Substitutions in a minibinder against a DUF4296 domain-containing protein

The target is a DUF4296 domain-containing protein from a Bacteroidales bacterium.

Target sequence: MEKYFLIEIINFVVHKGNKKHPMRKFISTLAIFAAMIQYAPAIAQSQEIDPIDLASKMVDQLIKDYDIDVAQAFKVDTMLQNSYTAYYAELDKLTKSGAVTSQSYQYLSDKWGDYIDKAFEKIFTTEQWNKYMKGDNGKSKKKRDKRLAELQDAINK

Starting binder sequence: DEFDRLLRAMPGPFNTPEQRLLAAAVGGFRGIKKLRARGASDEEIAAVYEQLNDLAEPLSPEEVEAIFREAERLA

Structure prediction before any mutation:
């Protein structure tokens, strides 16, 4: 049985959800992931997490929160199917190798989070992108960008 | 096509025209189902079908039909 680790679910579990939600509208993505995380132990024991289904659920949230149109939903769904499937495959390789550390896990998460956000920036309108950046997703992107920049600086000396 | 270039640039398992069409058809069919009731226009829906046809060009008619049937089942 393949085990899947979804980058956003794991980050949400580590942060234990925001106890003070500033706006219900802006935390709806986190609420869906929180509901899925609370059932994750049972799902992981009896069924694999499906990246194709997770892409559909993320699109539902983007329709609700950002009013994306059918062309945007099509592009996001297709991109997330590929990105989530690739992420799970790479995570599965790391898990089976036994070499998964906090740092390697964080980098894998940051790599795919960066790719997904770059794709969103291309697909969203400027207004939708600005709204996306104002909330928790923007905070997460800023932290991730700093981690990736520090890693690149360490590689370059 | 800009969208096809985005898909081809991804590191991941969708590396063949068949796999890309399957993912895109699933995404397109799901997007249409979700947004038709929310006012998606016929022109917007037709644009999705046109992009799917573009992705289908390297494939035989038999492969395309099989992929769309599977995509409809998954969508």
């Amino acid at each position: 049985m393949e085990k899947y680790f979804l980058i956003e679910i794991i980050n949400f579990v580590v942060h234990k959800g925001n106890k003070k939600h500033p706006m219900r509208k802006f935390i709806s993505t986190l609420a869906i992931f929180a509901a899925m995380i609370q059932y994750a132990p049972a799902i992981a024991q009896s069924q694999e997490i499906d990246p194709i289904d997770l892409a559909s659920k993320m699109v539902d949230q983007l329709i609700k929160d950002y009013d994306i149109d059918v062309a945007q939903a099509f592009k996001v769904d297709t991109m997330l199917q590929n990105s989530y499937t690739a992420y799970y495959a790479e995570l599965d390789k790391l898990t089976k190798s036994g070499a998964v550390t906090s740092q390697s896990y964080q980098y894998l998460s940051d790599k795919w989070g960066d790719y997904i956000d770059k794709a969103f920036e291309k697909i969203f309108t400027t207004e939708q992108w600005n709204k996306y950046m104002k909330g928790d997703n923007g905070k997460s992107k800023k932290k991730r960008d700093k981690r990736l920049a520090e890693l690149q600086d360490a590689i370059n000396k | 096509d800009e969208f096809d270039r985005l898909l081809r640039a991804m590191p991941g398992p969708f590396n063949t025209p068949e796999q890309r069409l399957l993912a895109a058809a699933v995404g397109g069919f799901r997007g249409i189902k979700k947004l038709r009731a929310r006012g998606a226009s016929d022109e917007e829906i037709a644009a999705v079908y046109e992009q799917l046809n573009d992705l289908a060009e390297p494939l035989s008619p038999e492969e395309v039909e099989a992929i769309f049937r599977e995509a409809e089942r998954l969508a």

All structures and outcomes below are computed predictions, not laboratory measurements.

Step 1. K34R replaces the binder's Lys34, which hydrogen-bonds to the target's Ser56, forms a salt bridge with Asp60 and touches Ile63. Judged against the baseline, here the starting design, the predicted effect on binding is a large reduction. Arginine keeps the Asp60 and Ile63 contacts but loses the Ser56 bonds, and the binder's Leu35 and Ala40 also lose packing. Positive charge alone seems insufficient.

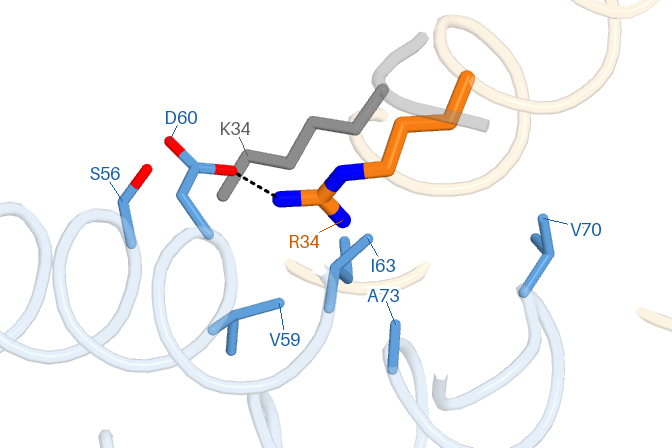
K34R near the target's Ser56, Asp60 and Ile63, with the old side chain gray, the new one orange and target residues blue. In every panel, a dashed line is a polar contact in that particular model; the description keeps to bonds found in a majority of the models.

Step 2. F14S changes a loop residue that grazes the target's Thr85, while R30H removes an arginine that bonds to the Ile52 backbone, rests on Ser56 and pairs with Asp77. In silico, affinity declines sharply from the baseline. The pose shifts, Ser14 makes no lasting contact, and His30 reaches only Asp77. Losing arginine's length and charge is a plausible cause, though neither substitution is tested alone.

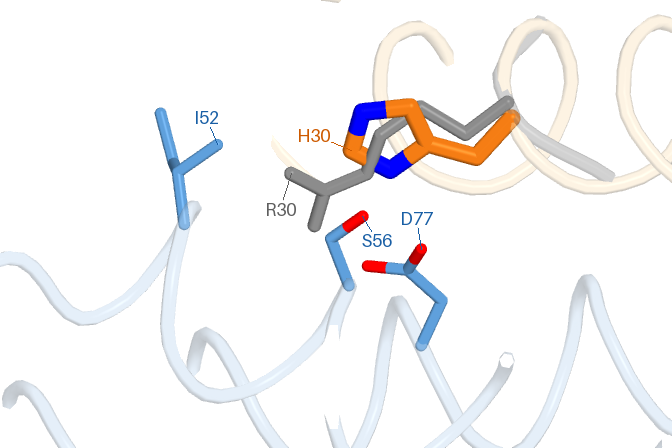
R30H with the target's Ile52, Ser56 and Asp77, the old binder overlaid on the new pose.

Step 3. A40M enlarges a loop alanine that sits against the target's Val70. Modelled association is strongly disfavored relative to the baseline. The complex has no reliable arrangement, so new contacts cannot be assigned, but methionine may be too long for this spot.

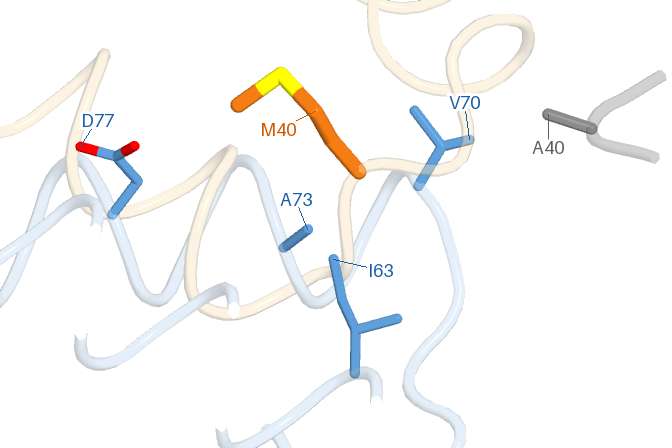
A40M overlaid on the earlier pose, near the target's Ile63, Val70 and Ala73.

Step 4. K34Q puts a neutral amide in place of the lysine that engages the target's Ser56, Asp60 and Ile63. The computed effect on binding is a large reduction from the baseline, and the binder's placement is uncertain. Glutamine is shorter and cannot form a salt bridge, so this site probably needs both charge and the geometry of lysine.

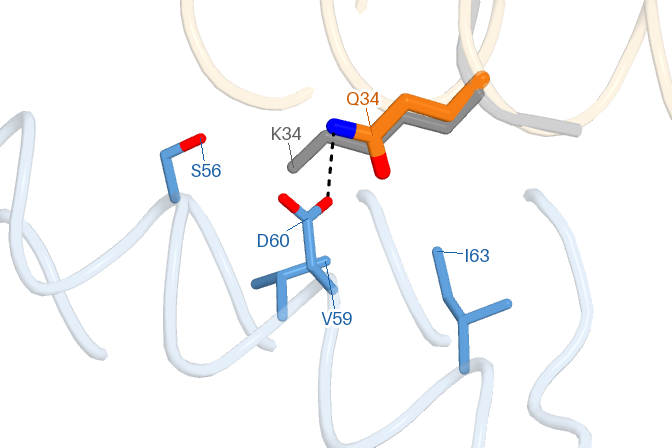
K34Q beside the target's Ser56, Val59, Asp60 and Ile63.

Step 5. L35K introduces a charge where leucine lies against the target's Ile63, Asp69 and Val70. Predicted affinity falls far below the baseline, and no dependable pose emerges. Despite the nearby aspartate, the patch is largely hydrophobic, and burying a charge there is probably costly.

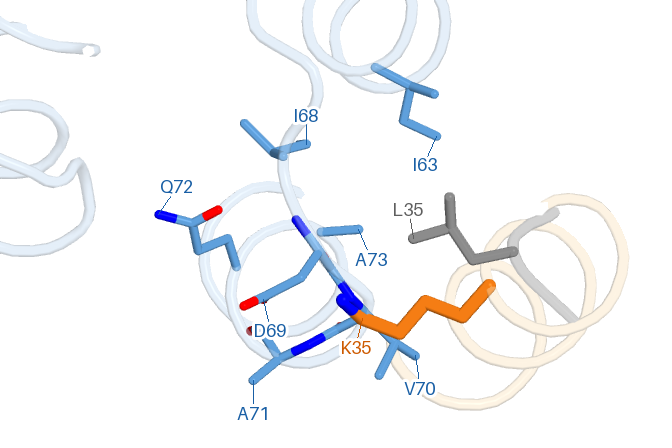
L35K overlaid on the earlier pose, near the target's Ile63, Asp69 and Val70.

Step 6. G27M adds a side chain to a glycine in the binder's second helix that lightly brushes the target's Phe74, Asp77, Thr78 and Gln81. Predicted association is heavily disfavored against the baseline, with the docking unresolved. The helices probably approach too closely here to admit methionine.

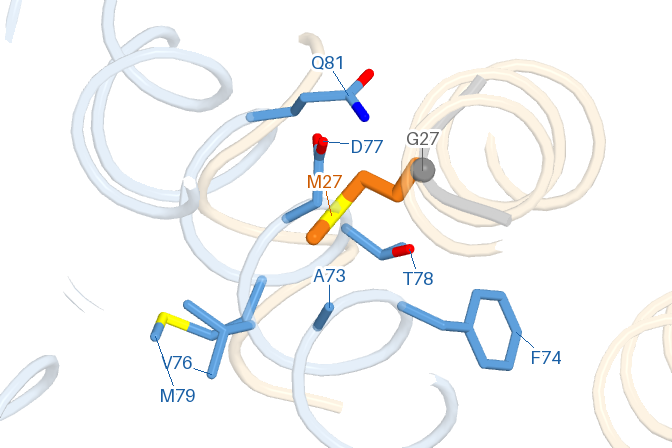
G27M overlaid on the earlier pose, facing the target's Phe74, Asp77, Thr78 and Gln81.

Step 7. F14L alters the light contact with the target's Thr85, and R30V replaces the arginine spanning Ile52, Ser56 and Asp77. The expected effect on binding is a large loss against the baseline, and no trustworthy pose results. Valine cannot supply arginine's polar bonds, which makes R30V the likelier cause, although the pairing leaves this unproven.

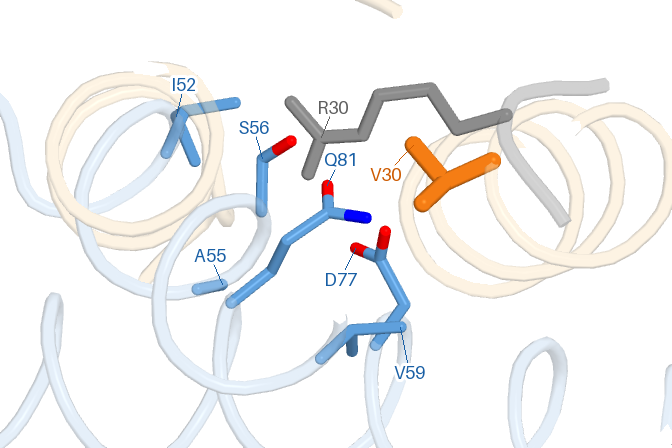
R30V overlaid on the earlier pose, near the target's Ile52, Ser56 and Asp77.

Step 8. P11W replaces a loop proline resting on the target's Trp112. In silico, affinity drops steeply from the baseline, and the binder finds no settled position. Tryptophan may be too bulky, and removing proline may also loosen the loop.

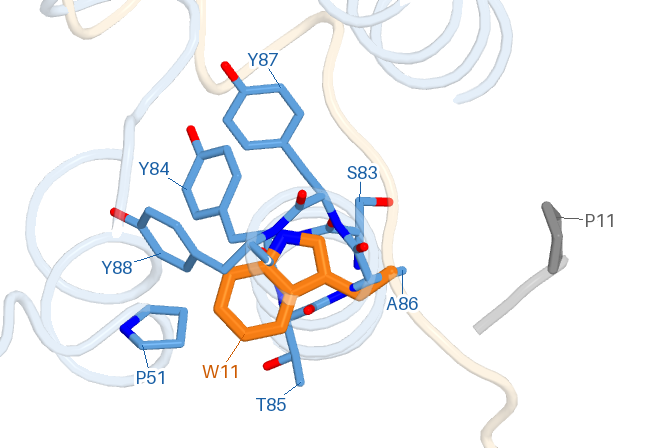
P11W overlaid on the earlier pose, near the target's Ser83, Ala86 and Tyr87.

Step 9. A24E changes an alanine that contacts the target's Phe74. Modelled association is much less favored than for the baseline, and the geometry of the complex is unclear. A larger, charged side chain is probably ill suited to close packing against an aromatic ring.

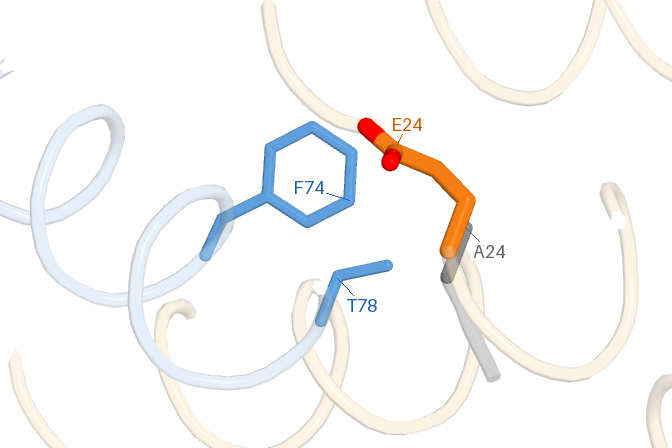
A24E overlaid on the earlier pose, beside the target's Phe74 and Thr78.

Step 10. P13L replaces a loop proline with no persistent target contact. The predicted effect on binding, judged against the baseline, is a reduction. Leu13 reaches the target's Thr85, and the binder's Val48 gains contact with the target's Val70. These added contacts do not explain the decline.

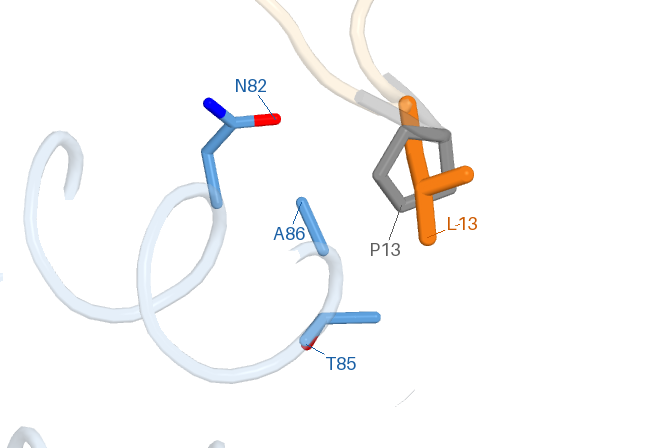
P13L near the target's Asn82, Thr85 and Ala86.

Step 11. L6M changes a leucine that skims the target's Tyr115, and A23N changes an alanine that touches Gln81 and bonds to it through the backbone. Computed affinity is on par with the baseline, and neither substitution is kept. Met6 reaches the target's Met79, Ala119 and Ile123, while Asn23 preserves both Gln81 interactions. The extra packing brings no evident net gain.

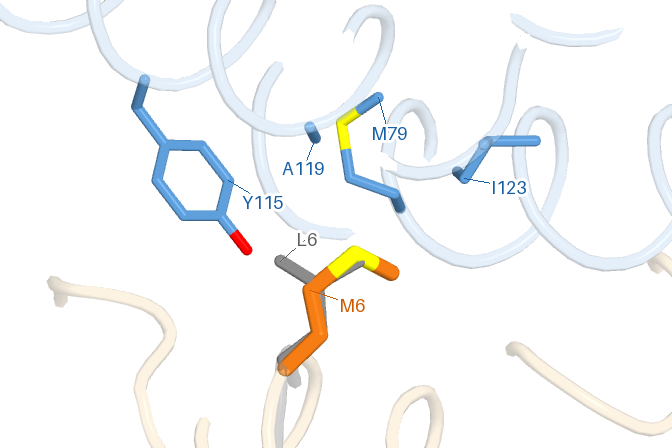
L6M with the target's Met79, Tyr115, Ala119 and Ile123, the old binder overlaid on the new pose.

Step 12. L35F places an aromatic ring where leucine meets the target's Ile63, Asp69 and Val70. Predicted association is favored over the baseline, and this variant becomes the new baseline. Phe35 keeps those contacts and adds Ala73, while the pose shifts and the binder's Ala40 leaves the target's Val70. The ring probably covers the hydrophobic patch more fully.

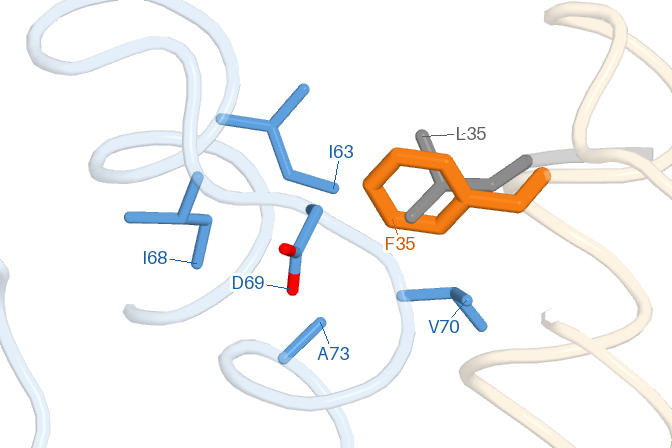
L35F with the target's Ile63, Asp69, Val70 and Ala73, the old binder overlaid on the new pose.

Step 13. F29I replaces a phenylalanine with no consistent target contact. The modelled effect on binding is neutral against the baseline, which stands. Ile29 just reaches the target's Val14. In a shifted pose, the binder's Tyr49 and Leu52 gain contacts near the target's N-terminus, while its Phe14 and Arg38 lose packing on Gln81 and Ile63. The gains and losses may cancel.

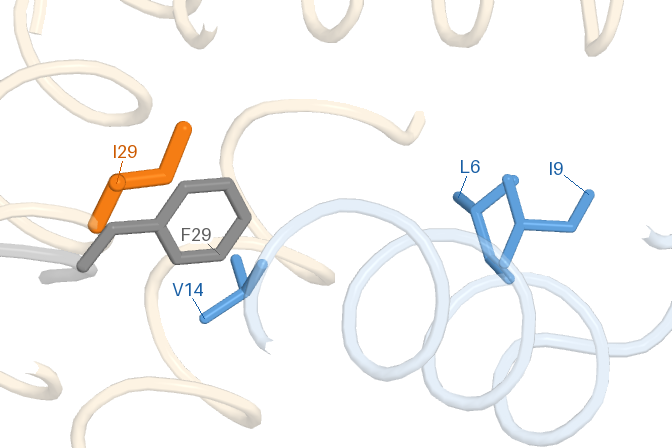
F29I near the target's Leu6, Ile9 and Val14.

Step 14. G27P replaces the glycine that lies just within reach of the target's Phe74, Asp77, Thr78 and Gln81. In silico, affinity declines greatly from the baseline. Pro27 presses against Phe74, Asp77 and Thr78, and the pose shifts. The binder's Met10 trades the target's Tyr115 for Thr78, and its Pro13 loses Thr85 and Ala86. As with methionine, crowding is a likely cause, and proline may also distort the helix.

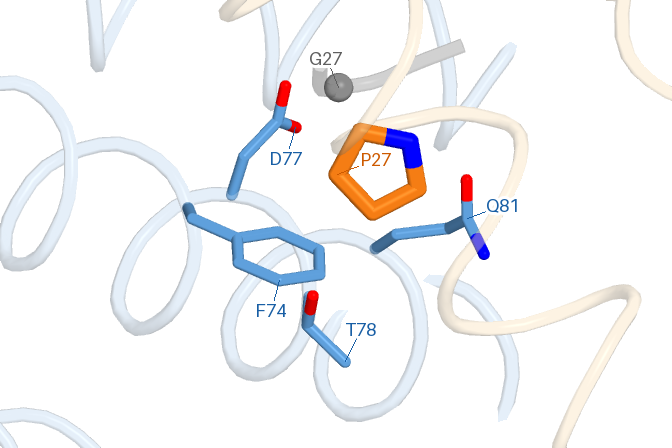
G27P facing the target's Phe74, Asp77, Thr78 and Gln81.

Step 15. P13V changes a proline that now rests on the target's Thr85 and Ala86, while F35L removes the ring covering Ile63, Asp69, Val70 and Ala73. Predicted association is on par with the baseline, and the pair is not adopted. Val13 keeps proline's contacts, Leu35 gives up Ala73, and the binder's Ala40 returns to Val70. Since leucine ranks below phenylalanine in step 12, Val13 may be compensating for the reversion.

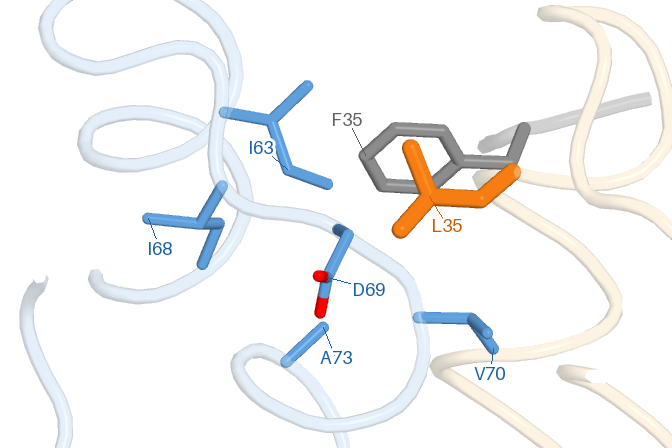
F35L beside the target's Ile63, Asp69, Val70 and Ala73.

Step 16. P61A alters a proline in the binder's fourth helix that does not engage the target. The computed effect on binding is neutral, and the baseline is retained. The pose shifts, but Ala61 likewise stays clear of the target, which probably accounts for the tolerance.

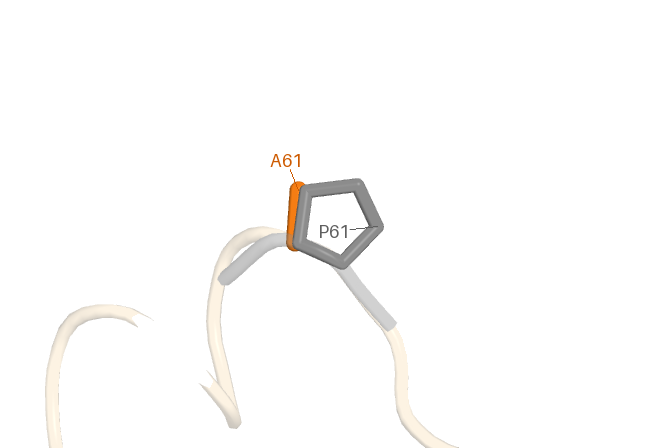
P61A, with the old binder overlaid on the new pose and no target residue near enough to draw.

Step 17. K34Y replaces the lysine contacting the target's Ser56, Asp60 and Ile63, and R36K changes an arginine with no stable target contact. Modelled affinity falls well below the baseline, a large drop that leaves no credible pose. The substitutions are not separated, but steps 1 and 4 point to the loss of Lys34.

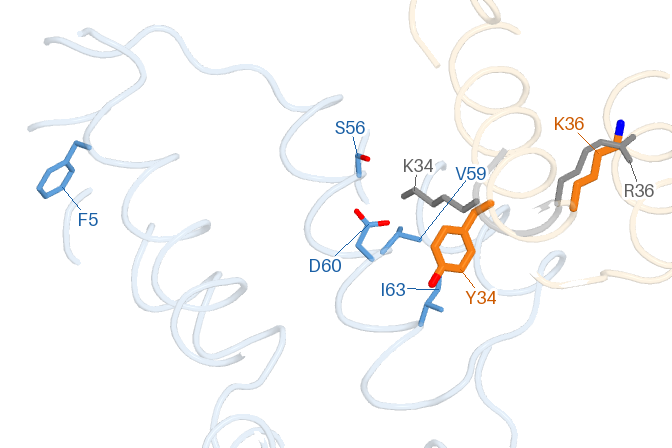
K34Y and R36K, with the target's Phe5, Ser56, Asp60 and Ile63.

Step 18. P13V replaces the proline on the target's Thr85 and Ala86. F14L replaces a phenylalanine that now touches Gln81 and Asn82 and makes a backbone hydrogen bond with the latter. Predicted association is favored over the baseline, and both substitutions are kept. Val13 retains its predecessor's packing and adds a backbone bond to Asn82, while Leu14 keeps Asn82 but leaves Gln81. As the pose shifts, the binder's Leu6 and Tyr49 gain the target's Lys122 and Ile7. The binder's Met10 leaves Asn82, and its Glu44 withdraws from Val70 and the like-charged Asp69. A better-seated loop and less repulsion may both help, but neither substitution can be credited alone.

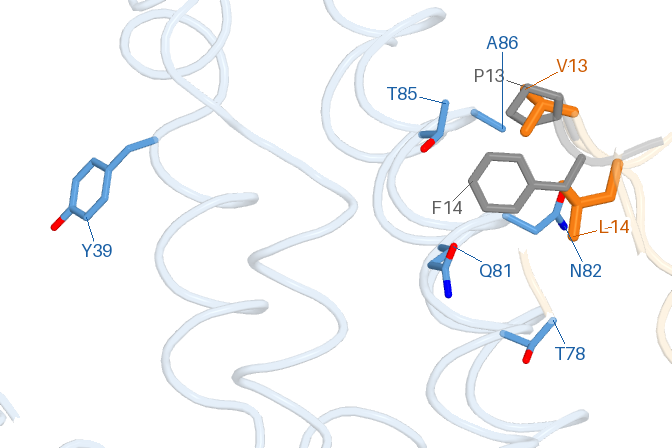
P13V and F14L beside the target's Gln81, Asn82, Thr85 and Ala86.

The best design carries P13V, F14L and L35F. Its interface is modelled with confidence, and it is predicted to bind far better than the starting design.

Final binder sequence: DEFDRLLRAMPGVLNTPEQRLLAAAVGGFRGIKKFRARGASDEEIAAVYEQLNDLAEPLSPEEVEAIFREAERLA

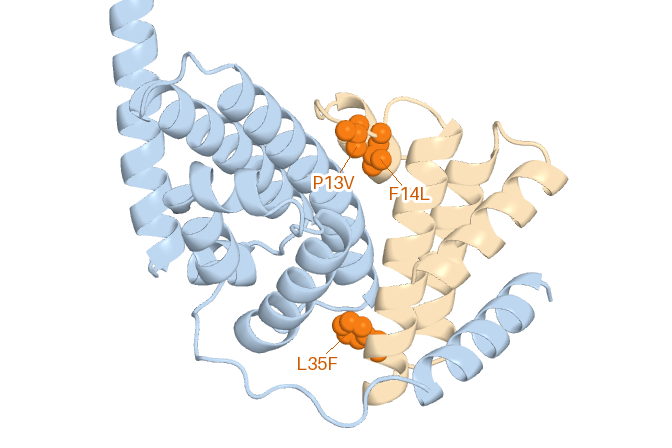
The final complex, with the target pale blue, the binder pale orange and side chains that differ from the start as orange spheres.

The predictions favor a binder with long, positively charged side chains facing the target's Ser56, Asp60 and Asp77. Lysine is preferred at binder position 34, where even arginine falls short. Arg30 appears worth keeping, although it is only ever changed together with position 14. The target's patch around Ile63, Val70 and Ala73 favors a large hydrophobic residue at position 35, with phenylalanine ahead of leucine.

The target's Phe74 and Thr78 lie under a mostly nonpolar surface formed by the binder's Phe3, Leu7, Ala24, Val48, Gln51 and Leu52, with Gly27 apparently leaving room for close approach. In the binder's loop, the predictions favor Pro11 against the target's Trp112 and the combination of Val13 and Leu14, with backbone hydrogen bonds to Asn82. They disfavor charge at positions 24 and 35, bulky replacements at 11 and 40, methionine or proline at 27, and leucine at 13 in the starting background. Added contacts do not by themselves predict tighter binding.